# Fitting a nanobody to an anti-sigma factor antagonist

How can one loop complement a surface that mixes hydrophobic side chains with positive charges? A largely helical site on an anti-sigma factor antagonist from Eubacteriales poses this problem: its leucine and isoleucines lie near arginines and lysines, which are costly to bury without polar partners. All structures and binding outcomes here are computed, not measured.

Target sequence: MFFCKSFEFILFSRGEKMKISYENSSGSLMIRLIGDVDDNGIIKARQDIDRLLEKERYYEVVFDFSGVSFMDSTGIGMLLGRYKKLEKLSVPMYVTGTNKQVDKVFFTSGIYEIICKLA

Starting nanobody: EVQLVESGGGLVQPGGSLRLSCAASGRTSIIKIMAWFRQAPGQEREFVAGISRSGDRTLYADSVRGRFTNSRDNSKNTLYLQMNSLRAEDTAVYYCAATVLDFFLGAQEEDVYDYWGQGTLVTVSS

A model of the two together, with the target as the first chain:
């Protein structure tokens, strides 16, 4: 019996500040951020995310922060920019896997008023 | 809707100064964060300066910090950029931008801005 290839979780290692991986489960696109979300790595990560959003087919997008220990204003901007892009497409965006530091930033900045967290 | 119109661009010598204005009209009450971006020939558009709704907080790109001052007059719905100690690398088309999102921490992100002006050209040359 042959196994069907339906999903791939790709982990990119750059040995640096930040990278992404993703998995598309039947139109639920999960984008996992790995490393600190700050100025040093955000430009490349943003470009990779945008290429992925143009390439993949989806009805929802989930940003997974389980690999993120720290987030600053650069990360907030990147997230909000993707929110605006997906909103124009009527595609809901969610976040998951946030640690205590990231949760506090999202809560106090008001992010959770417009973007839902998944358990 | 919201319209943004920049003015005050022109030709200036290195070390000189210019003041840009951006007049907002239409449904200006929905505007929260405003910013200046610029695009040099053959380059990507880049963030220059952002300002909070009340005007009490500003963020600058490192390349302009200490030389440029961003301010806004909400009674006139006008954004200003005072540019001092101008350099050849400041040559660009300068754009005014505005967003309805009140997230100052995201002010440097181009993709959060809903409204854009047509731009005003600044040339710094001898």
């Amino acid at each position: 019996m042959f196994f069907c290839k339906s999903f791939e979780f790709i982990l990119f290692s750059r040995g640096e500040k930040m990278k992404i991986s993703y998995e598309n489960s039947s139109g639920s696109l999960m984008i996992r951020l790995i490393g600190d979300v700050d100025d040093n790595g955000i430009i490349k990560a943003r470009q990779d995310i945008d290429r992925l959003l143009e390439k993949e087919r989806y009805y929802e997008v989930v940003f997974d922060f389980s690999g993120v220990s720290f987030m600053d204003s650069t990360g907030i901007g990147m997230l909000l920019g993707r929110y605006k892009k997906l909103e124009k497409l009527s595609v809901p965006m969610y976040v998951t896997g946030t640690n205590k530091q990231v949760d506090k930033v999202f809560f106090t900045s008001g992010i959770y008023e417009i973007i839902c967290k998944l358990a | 809707e919201v319209q943004l119109v920049e003015s005050g661009g022109g030709l200036v010598q290195p070390g000189g100064s210019l003041r840009l204005s951006c007049a907002a009209s239409g449904r200006t009450s929905i505007i929260k964060i405003m910013a200046w971006f610029r695009q040099a020939p053959g380059q990507e558009r880049e963030f220059v300066a952002g300002i909070s709704r009340s005007g009490d907080r500003t963020l600058y790109a490192d390349s302009v910090r200490g030389r440029f001052t961003n301010s806004r007059d909400n009674s006139k719905n006008t954004l200003y950029l005072q540019m001092n100690s101008l350099r050849a690398e400041d040559t660009a088309v300068y754009y005014c931008a505005a967003t309805v999102l009140d997230f100052f921490l995201g002010a440097q992100e181009e993709d959060v801005y809903d409204y854009w002006g047509q731009g005003t050209l600044v040339t710094v040359s001898s």

Numbering is sequential along each chain, with no antibody scheme. The starting binder engages the target through its CDR3 loop. Each candidate is compared with the parent sequence, the best design so far.

## R57G, L105G and A107V

Is binding lost with these substitutions?

Prediction: Yes, binding declines, and the parent sequence stays. Binder L105 rests against target S73, while binder R57 and A107 have no steady partners. Glycine removes that packing side chain and may loosen the loop, but the candidate's pose is too uncertain to tell.

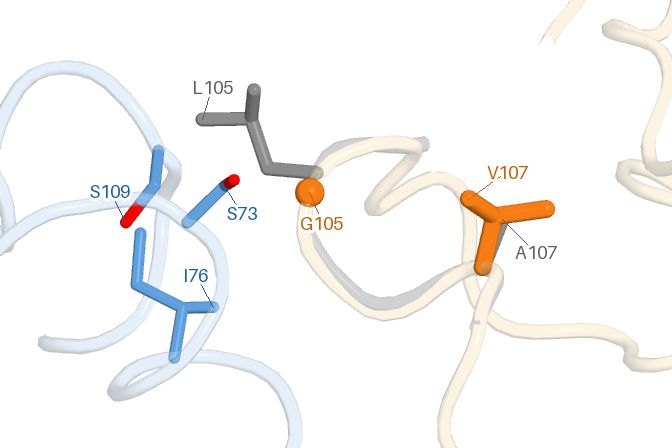
L105G and A107V near target S73, I76 and S109, with old side chains gray, new ones orange and target residues blue. Throughout, dashed lines are the polar contacts of just the one model drawn; the discussion ignores those that don't recur across predictions.

## F103A, G106R, D111W and V112G

How does this candidate compare with the parent sequence?

Prediction: It probably underperforms by a wide margin and is dropped. Binder F103 covers a mostly hydrophobic target patch formed by L80, S109, G110, I111 and I114. Binder V112 also meets target L80, and binder D111 forms salt bridges with target R46, R82 and K85. No reliable pose emerges, but sacrificing both packing and charge pairing is plausibly costly.

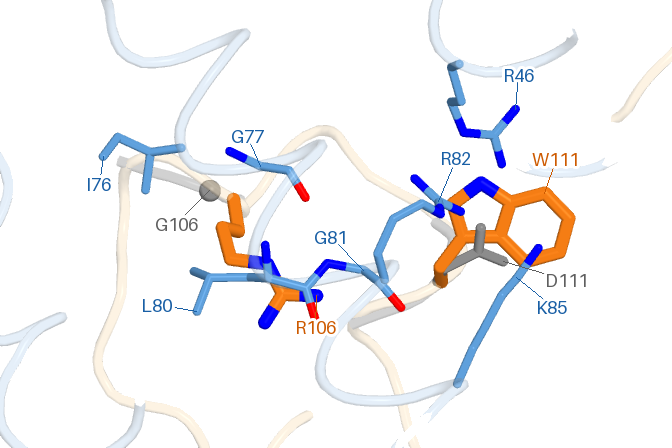
D111W and G106R overlaid on the parent pose, with target R46, I76, R82 and K85.

## L101E, F103L and V112Q

Are these substitutions harmful or helpful to the complex?

Prediction: Very harmful, so none is kept. Binder L101 lies against target K84, F103 against the patch and V112 against target L80. Two of these hydrophobic side chains become polar and the third changes shape, which may spoil the packing. The new contacts are unresolved.

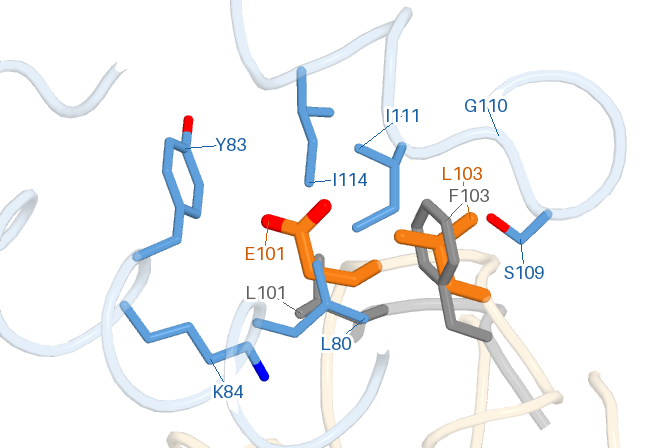
F103L and L101E with target L80, K84, I111 and I114.

## D102K, F103I, L105S and A107V

Is this candidate worth synthesizing for tighter binding?

Prediction: Yes, likely worth it. The gain is large, and it becomes the parent sequence. Binder I103 touches the same patch residues as phenylalanine, perhaps fitting better through its compact, branched shape. Binder S105 meets target I76, where leucine meets target S73. Binder positions 102 and 107 lack steady contacts before and after. No single substitution can take the credit.

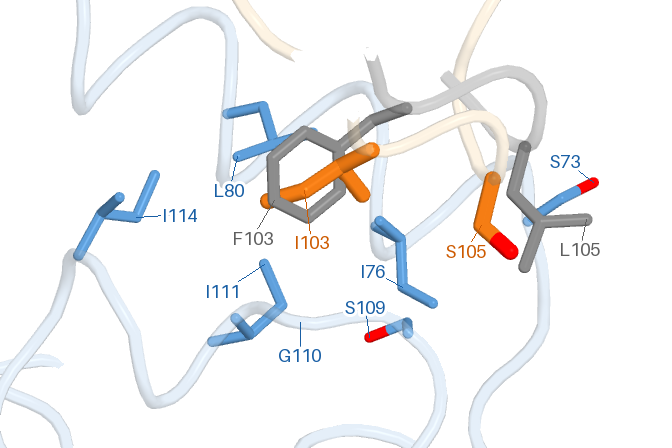
F103I and L105S with target S73, I76, L80, I111 and I114.

## R57Q, T58I and V100N

Do these substitutions cost binding?

Prediction: No, binding improves, and all three carry forward. Binder V100 only grazes target K84, whereas asparagine's amide hydrogen-bonds to it, a plausible benefit beside a charged residue. Binder L101 also gains packing against target L80. The two CDR2 positions have no steady target partner in either design.

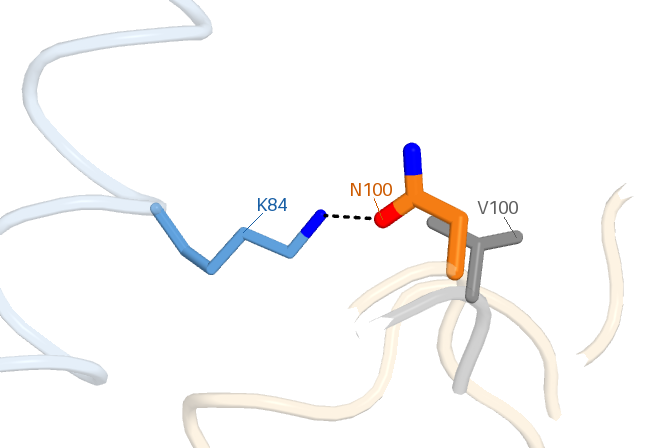
V100N beside target K84.

## I103G, E109P and D114R

How does this set measure up against the parent sequence?

Prediction: It probably falls far short and is discarded. Glycine removes the binder side chain covering the patch. The other substitutions remove the binder acids paired with target R46 and K84, and arginine could repel that lysine. Without a dependable pose, these explanations remain inferences.

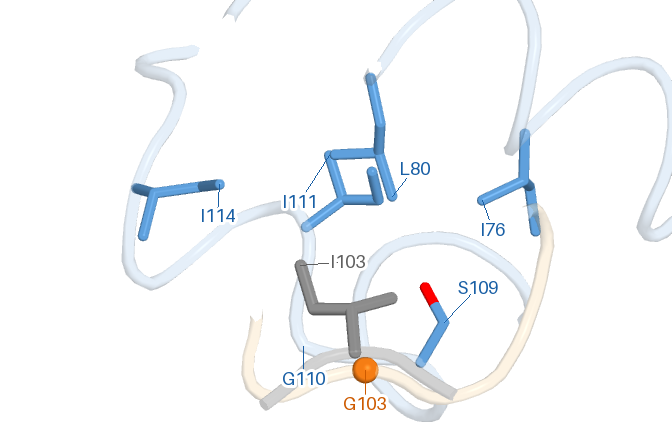
I103G overlaid on the parent pose, with target L80, I111 and I114.

## N100V, I103F and V107A

Does restoring these starting residues harm or help?

Prediction: It harms greatly, and the parent sequence stands. The hydrogen bond to target K84 disappears, as does binder L101's packing on target L80. Phenylalanine still reaches target L80, G110 and I114 but here misses S109 and I111. Binder position 107 remains without a steady partner. Both polar and hydrophobic losses may contribute.

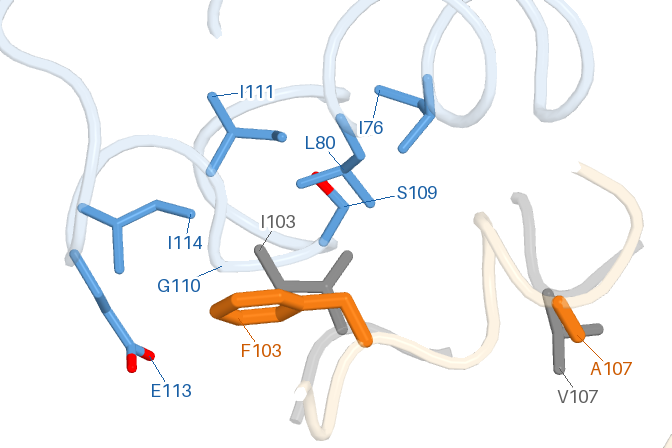
I103F and V107A with target L80, S109, I111 and I114.

## K32E, D56S and E109D

If tighter binding is the goal, is this candidate worth making?

Prediction: Yes, it likely binds better, and it becomes the parent sequence. Binder D109 keeps glutamate's salt bridge to target R46 and packing on target G77, and adds a hydrogen bond to the target M78 backbone. The shorter acid may sit better against the helix, although binder D111 loses contact with target G81 and K85. Binder positions 32 and 56 make no steady contacts either way, but may still contribute.

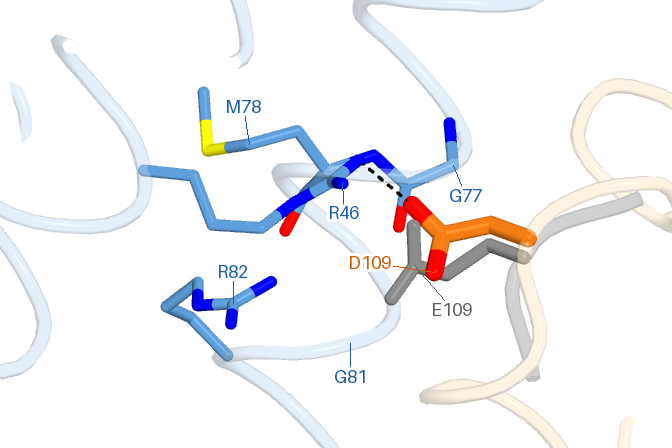
E109D with target R46, G77, M78 and R82.

## N100E, L101V, I103R and D114G

Is binding lost with this combination?

Prediction: Yes, it declines sharply, so the parent sequence stays. Binder N100, L101 and D114 all engage target K84, and all three change. Arginine also brings charge to the position facing the hydrophobic patch. Either disruption could matter, but the candidate cannot be placed reliably.

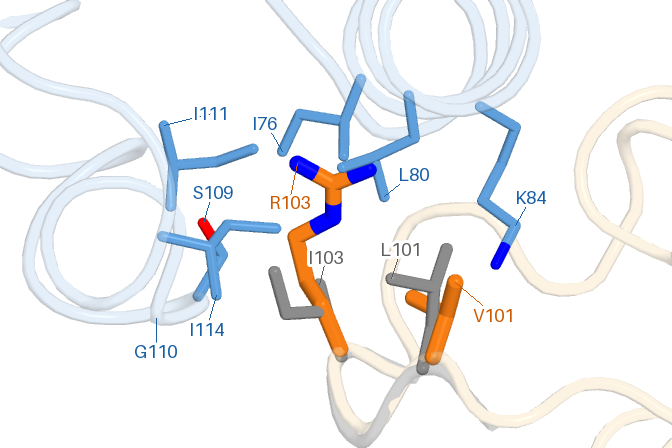
I103R and L101V overlaid on the parent pose, with target L80, K84 and I114.

## T99I, I103A and G106L

How does this candidate fare against the parent sequence?

Prediction: Probably far worse, and it is set aside. Binder T99 only brushes target K84, and binder G106 skims target S73, I76 and G77. The new pose is uncertain, but leucine may crowd that helix, while alanine is probably too short to cover the patch.

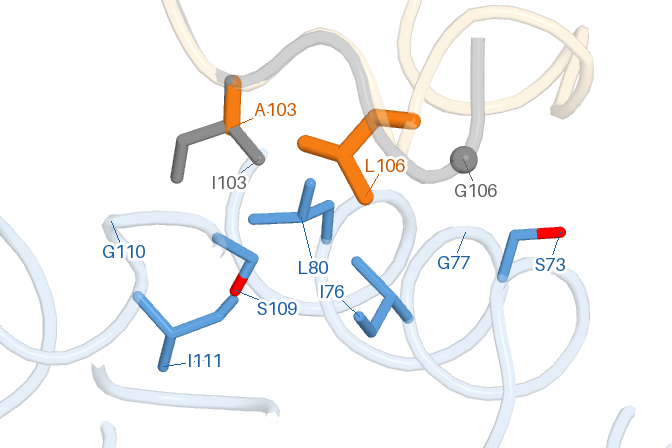
I103A and G106L overlaid on the parent pose, with target I76, G77, L80 and I111.

## I103L, G106D and D111F

Is this trio harmful or helpful?

Prediction: Very harmful, so it is not retained. Leucine keeps isoleucine's size but branches differently, aspartate adds bulk and charge near the target helix, and phenylalanine cannot replace binder D111's salt bridge to target R82. No trustworthy pose separates these possibilities.

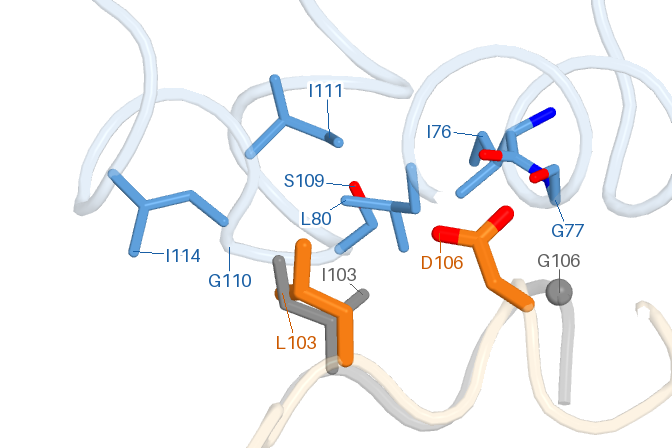
I103L and G106D overlaid on the parent pose, with target I76, G77, L80 and I114.

## I103S, D109E and D111Q

Does this candidate merit synthesis as a tighter binder?

Prediction: No, it probably binds much worse, and the parent sequence remains. Binder S103 trades broad patch coverage for a hydrogen bond to the target S109 backbone. Binder Q111 rests on target G81 without a salt bridge, and binder Q108 loses its hydrogen bonds to target S73. Binder E109 gives up the target M78 bond but pairs with target R46 and R82, apparently too little compensation.

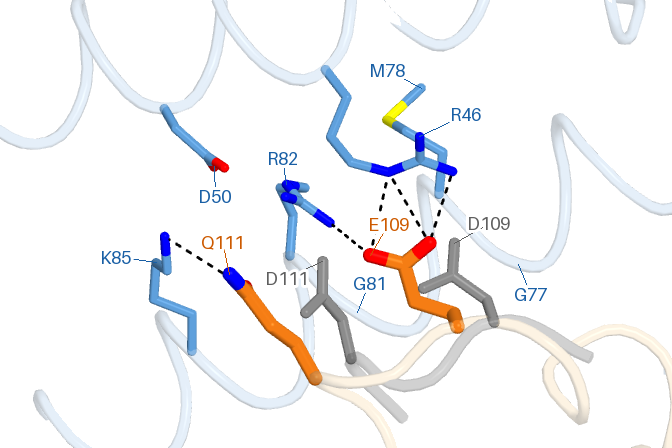
D109E and D111Q with target R46, M78, G81 and R82.

## N100G, G106R and D111T

Does binding weaken with these substitutions?

Prediction: Yes, greatly, so none carries forward. The binder loses side chains that bond to target K84 and R82, and gains a bulky cation near an already positive surface. The resulting geometry is unclear, but keeping binder I103 is evidently not enough.

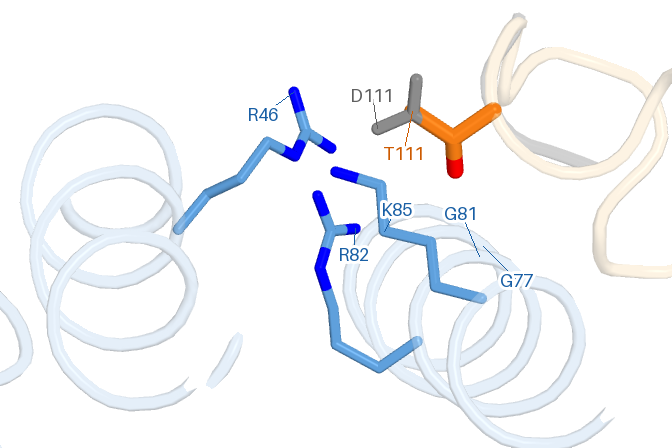
D111T overlaid on the parent pose, with target R46, R82 and K85.

## T99Y, I103H and G106T

How does this combination compare with the parent sequence?

Prediction: It probably underperforms badly and is dropped. Histidine offers the hydrophobic patch a polar ring in place of isoleucine, while tyrosine and threonine enlarge two binder residues that lightly touch the target. Mismatch and crowding are plausible, though no convincing pose confirms either.

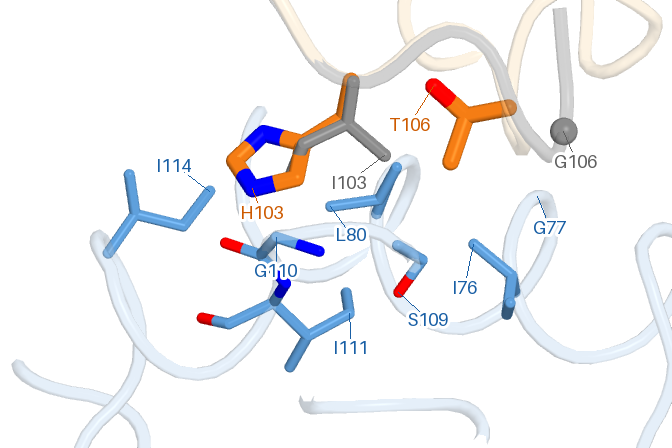
I103H and G106T overlaid on the parent pose, with target I76, G77, L80 and I111.

## N100V, S105G and Q108G

Do these substitutions harm or help the complex?

Prediction: They harm it greatly, and the parent sequence stands. Binder V100 loses the hydrogen bond to target K84, and binder G108 loses those to target S73 and its backbone. Binder G105 merely grazes target S73 and I76, while binder L101 leaves target Y83. Lost polar anchors and a more flexible loop may both contribute.

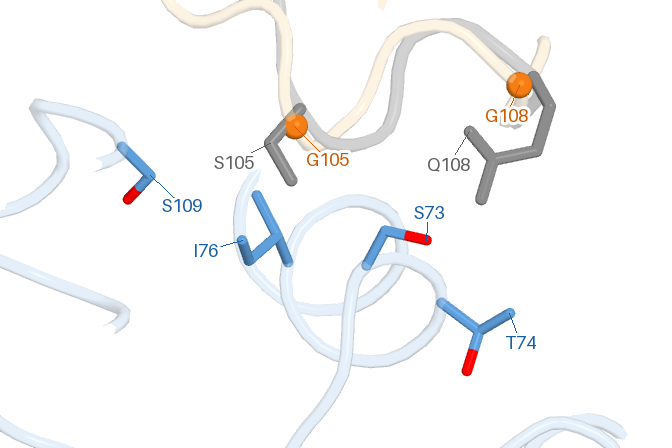
S105G and Q108G with target S73, T74 and I76.

## What this target wants

The best design overall is the candidate that adds K32E, D56S and E109D to the inherited R57Q, T58I, V100N, D102K, F103I, L105S and A107V. It is predicted to bind far better than the start, with a confidently modelled interface.

Final sequence: EVQLVESGGGLVQPGGSLRLSCAASGRTSIIEIMAWFRQAPGQEREFVAGISRSGSQILYADSVRGRFTNSRDNSKNTLYLQMNSLRAEDTAVYYCAATNLKIFSGVQDEDVYDYWGQGTLVTVSS

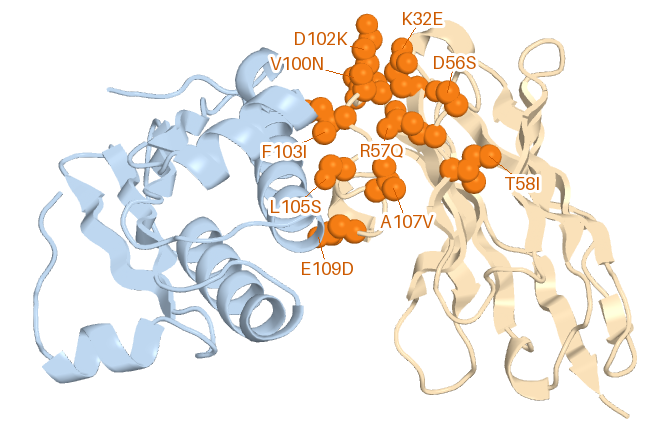
The final complex, with the target pale blue, the binder pale orange and side chains that differ from the start as orange spheres.

The predictions favor a CDR3 that combines compact hydrophobic packing with polar anchors. Binder I103 covers the patch, and binder L101 and V112 join it around target L80. Acids at binder 109, 111 and 114 pair with target R46, R82 and K84, respectively. Amides at binder 100 and 108 hydrogen-bond to target K84 and S73, and the small binder S105 rests on target I76.

On the binder, the predictions disfavor replacing I103, enlarging G106, or removing those acids and amides. Because every candidate changes several residues, these preferences are inferred from combinations rather than established position by position.